Engineer: The target is an HMA domain-containing protein from Campylobacterota, possibly just one domain of it. The site spans helices, loops and a strand, and the binder is a nanobody.

Target: MQKNVSKTNNGVKISFLGEVQKQNIVQMVQNCATGECECMSDTTKAKIREMRVEGADGNVELNLEGEVSVEEIREALSRSKVLKGE

Starting nanobody: EVQLVESGGGVVQPGGSLRLSCAASGFTFSKYSMMWYRQAAGIERELIASITTKGRTHYVDSVKGRFTISRDNSENTMYLQMNSLRAEDTGLYYCAALVLRPGPYVSVTHYWGQGTLVTVSS

Structure prediction before any mutation:
């Protein structure tokens, strides 16, 4: 799986290409909202106004709106058990 | 619709205590983490406490040991017990959550209440 993290006007965009299932990215977002995943700090979550998942298996896009940096999102992705587990 | 309504604010002396409540509706409360923020005049809102669906808590250093966040899933209510209050605790206190919204794509949106005012005056 290839991950590309880029800054947008309103936040950060993550593109997932290759051996990725959309359902796994959806689960990652849901876990962060419930607090069951520790990939994002509470401070990072507080800066996010919205998370959207679009696309399909093999080509998934995660859009984060908020005052977040590429670096803190890249670090959060590196801690995600959903991305590492399957 | 998602609604978060804070209550319990008021005027107290330094060293006093208050208990804030956040009544939640429009979503399955037990499935989401909850947060307290505060905002003093002329300052951006700051996260002060959070509680996960499993009950794990986090506090910023300035309130740790003095404030206790808790939740009652049967009442759809989150609480903030504030002890040993100081003048610098004066501000508007908000509850918040990141809530999954139905729609044409998966979306999680940050919701806020209107806030409840806490004034600590000597």
């Amino acid at each position: 799986m290839q991950k590309n993290v880029s800054k947008t006007n309103n936040g950060v965009k993550i593109s997932f290409l290759g051996e990725v299932q959309k359902q796994n990215i959806v689960q990652m977002v849901q876990n962060c909202a419930t607090g069951e995943c520790e990939c994002m700090s509470d401070t990072t979550k507080a800066k996010i106004r919205e998370m959207r998942v679009e696309g399909a298996d093999g080509n998934v896009e995660l859009n984060l709106e908020g005052e977040v940096s590429v670096e803190e999102i890249r670090e959060a992705l590196s801690r995600s058990k959903v991305l590492k587990g399957e | 619709e998602v609604q978060l309504v804070e209550s319990g604010g008021g005027v107290v002396q330094p060293g006093g205590s208050l208990r804030l409540s956040c009544a939640a509706s429009g979503f399955t409360f037990s499935k989401y983490s909850m947060m307290w923020y505060r905002q003093a005049a002329g300052i951006e809102r700051e996260l002060i406490a959070s509680i996960t669906t499993k009950g794990r808590t986090h506090y910023v250093d300035s309130v740790k040991g003095r404030f206790t966040i808790s939740r009652d899933n049967s009442e759809n209510t989150m609480y903030l017990q504030m002890n040993s209050l100081r003048a610098e605790d004066t501000g508007l206190y908000y509850c918040a959550a990141l809530v999954l919204r139905p729609g044409p794509y998966v979306s999680v949106t940050h919701y806020w209440g209107q806030g409840t005012l806490v004034t600590v005056s000597s």

Numbering runs sequentially along each chain, without an antibody scheme. How do they meet?

Analyst: Every structure and effect here is predicted, and none comes from a measurement. The nanobody's CDR3 pairs backbone to backbone with the target strand from R49 to V53. CDR1 and CDR2 meet target A33 to G35, while framework residues rest against target D42 and A46.

Engineer: Should the mutant K31→H/L98→W be considered a downgrade from the starting sequence?

Analyst: No, it is predicted to be essentially a lateral move, so the start remains the parent sequence. In CDR1, histidine only grazes target T34, as lysine does. In CDR3, leucine brushes target A33, I48 and M51, whereas tryptophan presses against them and reaches K45 and R49. The large ring seems to fit, but the pair brings no net benefit.

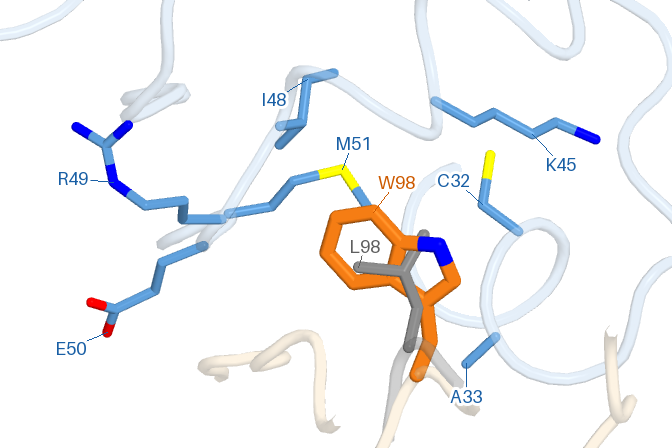
L98→W, with the old side chain gray, the new one orange and target residues, including A33, K45, I48, R49 and M51, blue. The close-ups each come from a single predicted structure, whose polar contacts are dashed; the text follows the consensus of the predictions, so the two can differ.

Engineer: How would you characterise the impact of L98→H on the bound state?

Analyst: The modelled bound state is destabilised, and leucine stays. Its light contacts with target A33, I48 and M51 have no counterpart to compare, because the mutant cannot be placed reliably. A polar ring may be a poor match for these nonpolar neighbours.

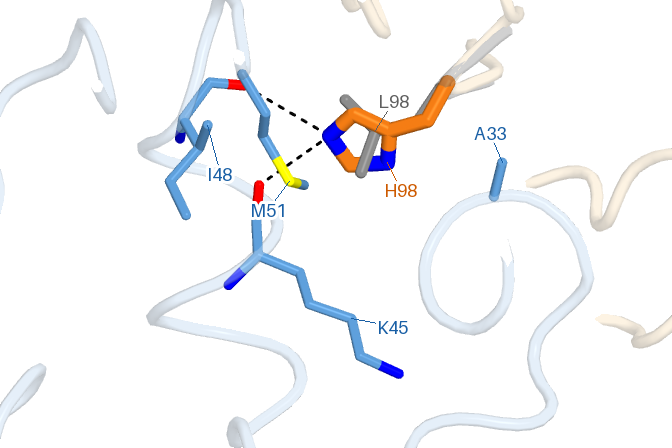
L98→H beside target A33, K45, I48 and M51.

Engineer: Is L98→V worse at binding than the parent sequence?

Analyst: Yes, it is predicted to be worse and is set aside. Again no dependable binding arrangement emerges. Valine is nonpolar like leucine, but shorter and branched next to the backbone, so reach or shape probably matters near target A33, I48 and M51.

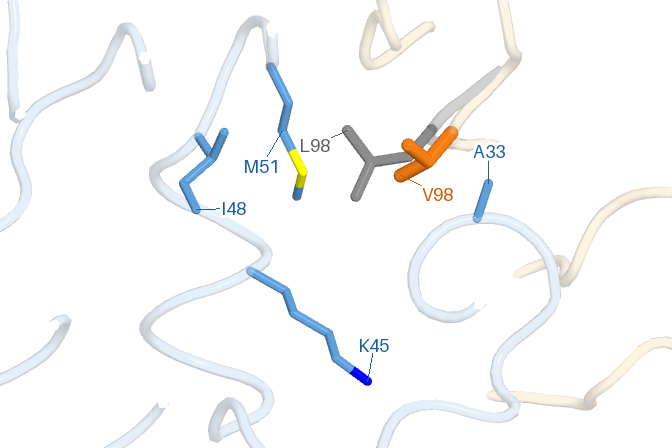
L98→V with target A33, K45, I48 and M51.

Engineer: Is T53→S, in CDR2, harmful or helpful?

Analyst: Neither, by prediction, so the parent sequence stands. Threonine lies against target T34, while serine hydrogen-bonds to that residue's backbone through its own backbone and its hydroxyl. The new bonding may simply offset the packing lost with the methyl group.

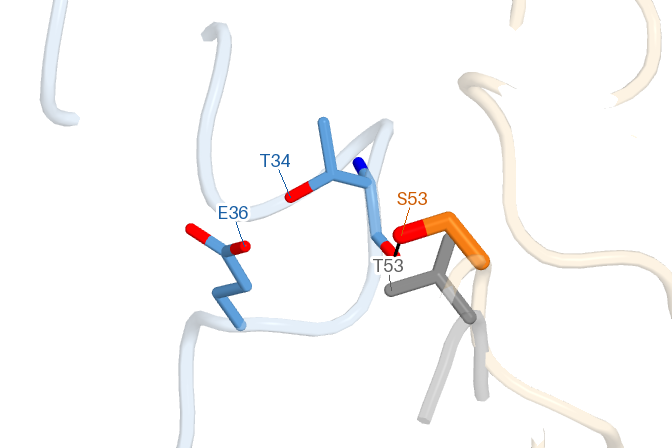
L-serine in place of threonine, T53→S, near target T34 and E36.

Engineer: What does S107→T do to affinity?

Analyst: It raises the predicted affinity, and this mutant becomes the parent sequence. In CDR3, serine's hydrogen bond to target E50 gives way to threonine packing against that residue. Elsewhere, binder T109 gains a hydrogen bond to E50, binder R56 forms a salt bridge with target E36, and binder L98 settles onto target M51. Threonine favours an extended backbone, so it may steady the strand pairing.

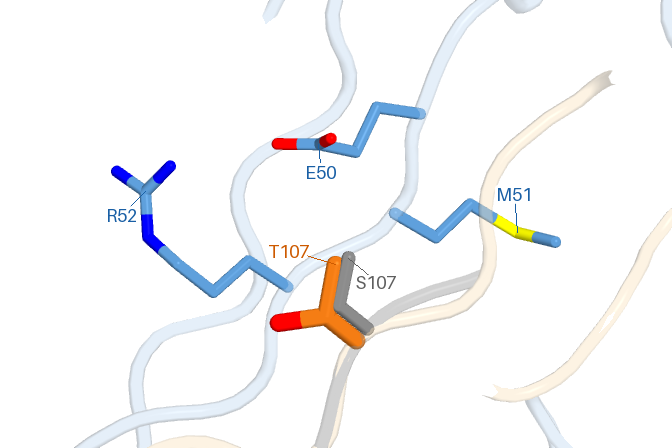
S107→T alongside target E50, M51 and R52.

Engineer: Is V108→K a downgrade from this parent sequence?

Analyst: Yes, a large predicted downgrade, and valine is retained. This CDR3 residue nestles against target V29 and M51 and shares a backbone hydrogen bond with M51. The lysine mutant has no trustworthy placement, plausibly because burying a long, charged side chain in that hydrophobic patch is costly.

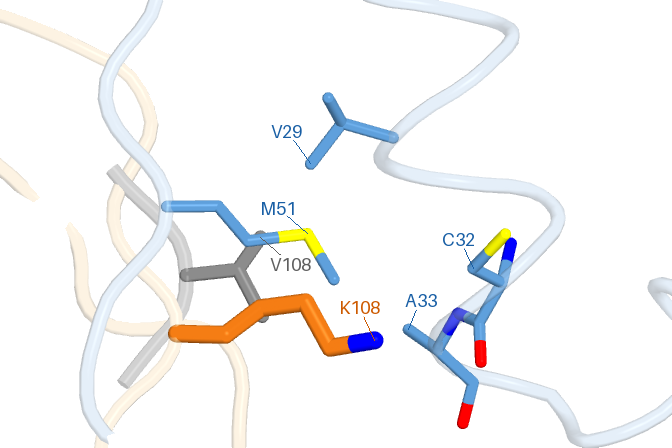
V108→K among target V29, C32, A33 and M51.

Engineer: How does S33→A/T53→Q affect the bound state?

Analyst: The computed bound state is stabilised, and both changes are carried forward. In CDR1, alanine gives up serine's side-chain hydrogen bond to the backbone of target A33, but keeps the backbone pairing with it and the contact with target T34. In CDR2, glutamine still leans on T34 and adds a backbone hydrogen bond to it. Serine at 53 makes that bond without benefit, so the contacts leave the gain unexplained, and neither change can be credited alone.

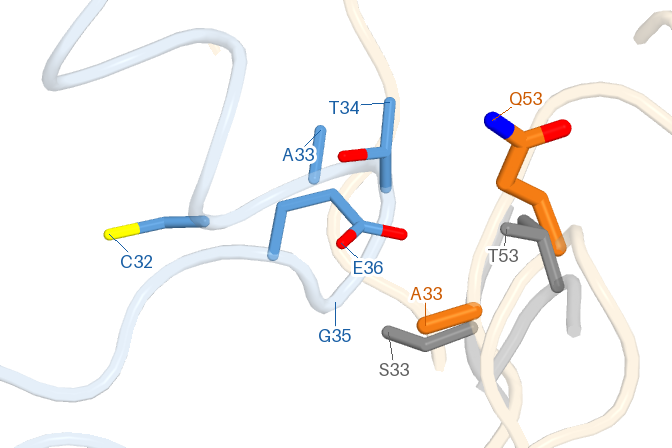
S33→A/T53→Q beside the target stretch from C32 to E36.

Engineer: Does T52→S help or harm?

Analyst: Neither, according to the prediction, and threonine stays. Both side chains sit against target G35 from CDR2, which suggests that threonine's extra methyl group contributes little there.

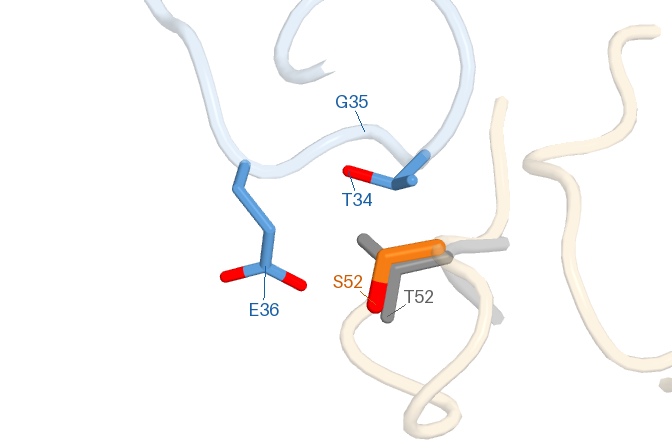
T52→S with target T34, G35 and E36.

Engineer: Does H110→G bind less well than the parent sequence?

Analyst: Yes, it is expected to bind worse and is dropped. Glycine preserves this CDR3 position's backbone hydrogen bond with target R49. It loses histidine's hydrogen bonds to the backbone of target K45 and I48, along with its packing against A46 and R49. Binder L98 also comes away from target K45 and M51, although binder V108 gains contact with target A33. The histidine ring appears to anchor this end of the pairing.

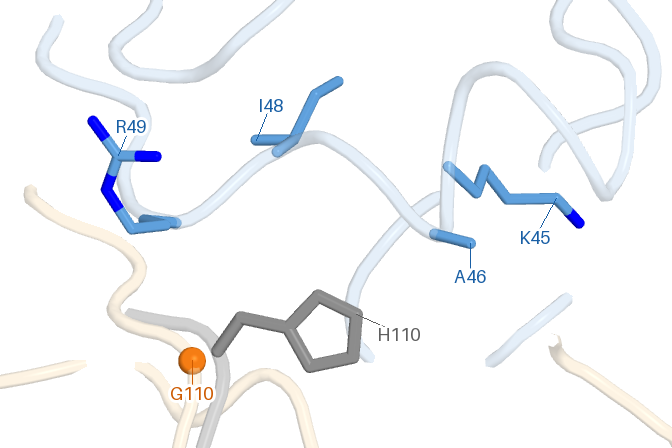
H110→G near target K45, A46, I48 and R49.

Engineer: What happens to affinity with Y32→F/L98→I?

Analyst: Predicted affinity falls sharply, so neither change is kept. In CDR1, phenylalanine meets target A33 just as tyrosine does. At binder position 98, leucine now contacts target C32, A33, K45 and M51, and isoleucine retains only A33. That echoes the result with valine, which also branches next to the backbone, but the missing tyrosine hydroxyl could share the blame.

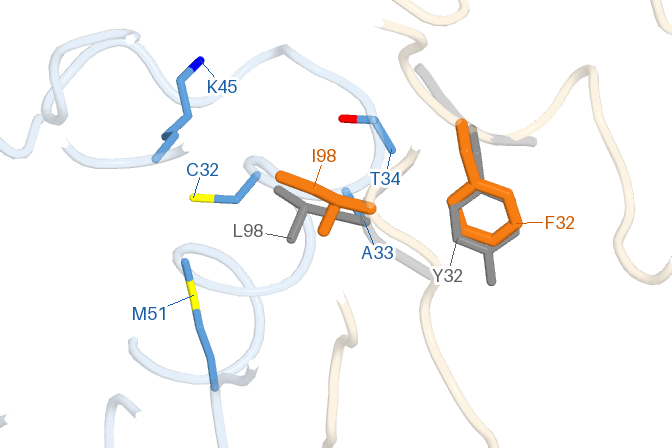
Y32→F/L98→I with target C32, A33, T34, K45 and M51.

Engineer: Should M35→H count as a downgrade?

Analyst: No, it is a predicted upgrade and joins the parent sequence. Methionine, at the end of CDR1, only skims target K45, and histidine makes no lasting contact with the target. The contacts do not explain this improvement.

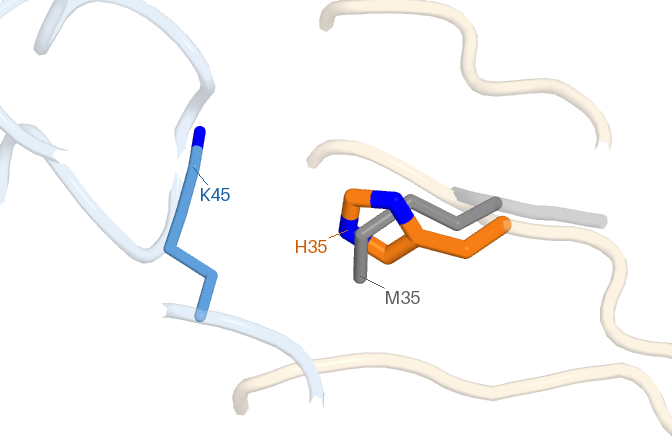
M35→H shown with target K45.

Engineer: What is the impact of P102→R on the bound state?

Analyst: The modelled bound state is stabilised, and arginine is carried forward. Proline in this part of CDR3 has no consistent hold on the target, whereas arginine hydrogen-bonds to target Q30. Binder L100 also comes to rest on Q30, and binder T107 on target R52. A long hydrogen-bond donor seems suited to reaching that helix, though removing proline may also let the loop adjust.

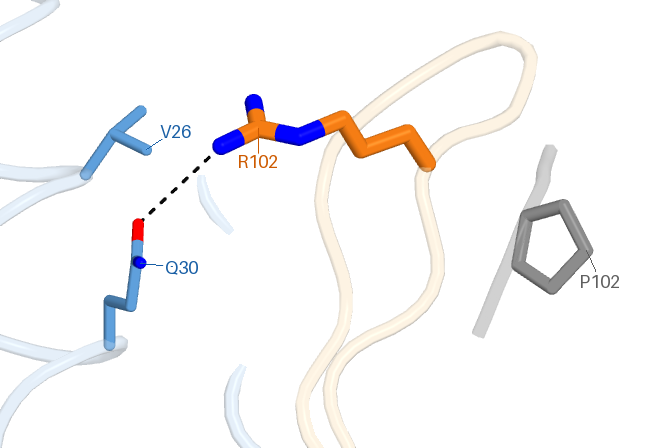
P102→R near target V26 and Q30.

Engineer: Is V106→Y a worse binder than the parent sequence?

Analyst: Yes, its computed binding is worse, so valine remains. Both residues touch target V26 and maintain CDR3's backbone hydrogen bond with target V53. Tyrosine adds packing against V29 and V53, but binder L100 loses its contact with target Q30. The bulky ring may gain its own contacts at the expense of the surrounding loop's fit.

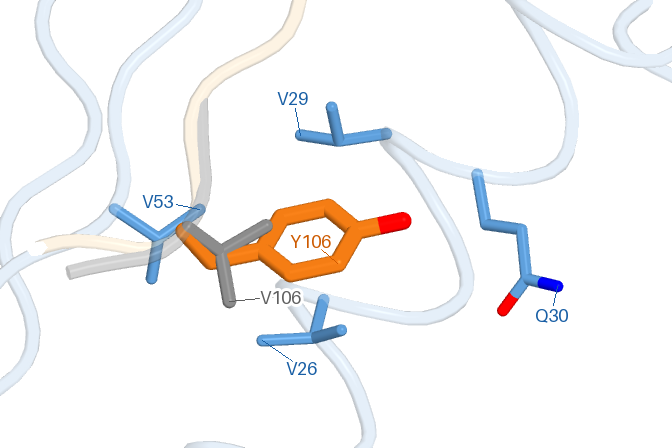
V106→Y among target V26, V29, Q30 and V53.

Engineer: Is K31→S harmful or helpful?

Analyst: Neither, as modelled, and the parent sequence is unchanged. Serine, like lysine, has only a glancing contact with target T34. Length and charge seem to matter little at this peripheral CDR1 position.

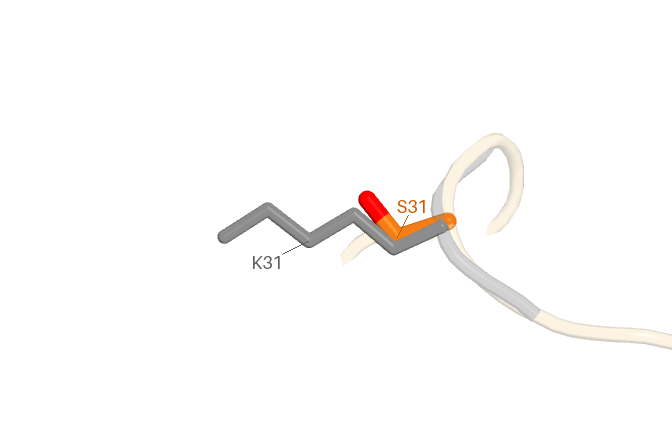
K31→S, with no target residue near enough to be drawn.

Engineer: What does V108→Q do to affinity?

Analyst: It greatly reduces the expected affinity and is not kept. Valine sits against target V29 and M51, while the glutamine mutant has no reliable bound arrangement. Glutamine is uncharged, so charge alone cannot account for both this result and lysine's. Both side chains are longer and more polar than valine, and either property could spoil the fit.

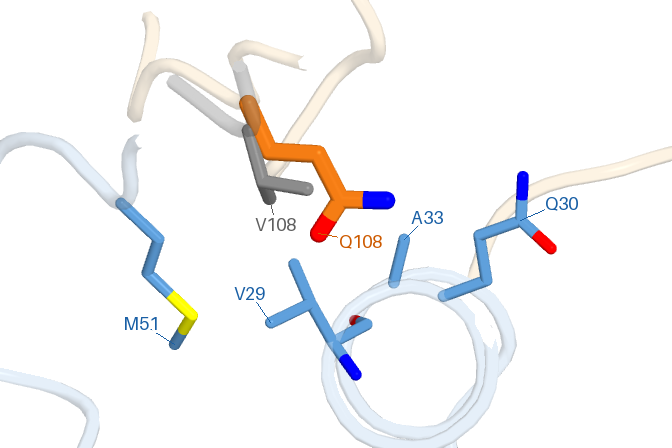
V108→Q with target V29, Q30, A33 and M51.

Engineer: Would T52→P/Y105→F be a downgrade?

Analyst: No, the prediction is essentially a lateral move, and the parent sequence stays. In CDR2, proline rests on target G35 as threonine does. In CDR3, phenylalanine lies against target R52 and E54 like tyrosine, suggesting that the hydroxyl is dispensable. Binder L98 loses contact with target K45, with no evident net cost.

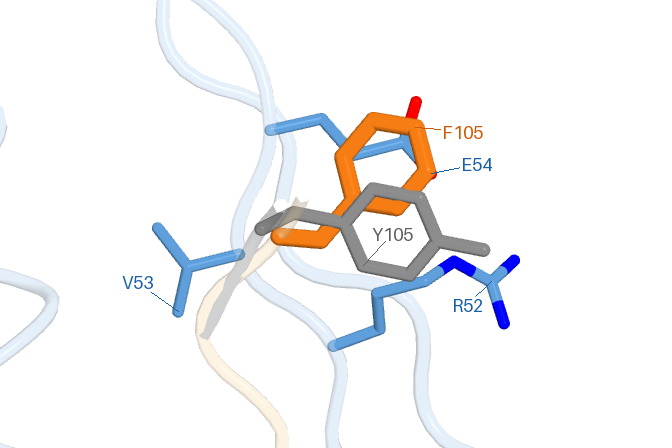
Y105→F beside target R52, V53 and E54.

Engineer: Which sequence comes out best overall?

Analyst: The one carrying S33→A/M35→H/T53→Q/P102→R/S107→T. It is predicted to be far better than the start, and its interface is modelled with confidence.

Its sequence: EVQLVESGGGVVQPGGSLRLSCAASGFTFSKYAMHWYRQAAGIERELIASITQKGRTHYVDSVKGRFTISRDNSENTMYLQMNSLRAEDTGLYYCAALVLRRGPYVTVTHYWGQGTLVTVSS

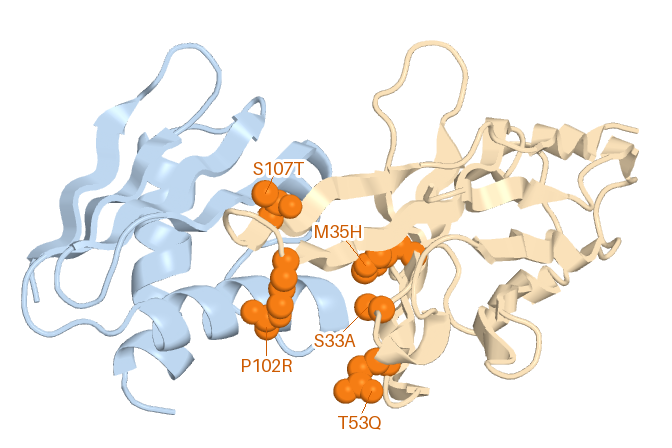
The whole final complex, with the target pale blue, the binder pale orange and the side chains that differ from the start as orange spheres.

Engineer: What does this target want from a binder?

Analyst: The predictions favour a CDR3 that pairs with the target strand through the backbones of binder positions 106, 108 and 110. Compact, nonpolar valines suit 106 and 108, facing target V26, V29 and M51. Threonine is preferred to serine at 107, and histidine at 110 supplies both packing and hydrogen bonds to the target backbone. Leucine suits binder position 98, an aromatic ring at 105 covers target R52 and E54, and arginine at 102 reaches target Q30.

Around target A33 and T34, they favour binder A33 and Q53 as a pair. Histidine is also preferred at binder position 35, for reasons that remain unclear. Binder positions 31 and 52 look tolerant.

Above all, the predictions argue against long polar or charged side chains at binder position 108. They also disfavour tyrosine at 106, glycine at 110, histidine or valine at 98, and isoleucine at 98 combined with phenylalanine at 32. Extra contact from a larger side chain does not by itself mean better predicted binding.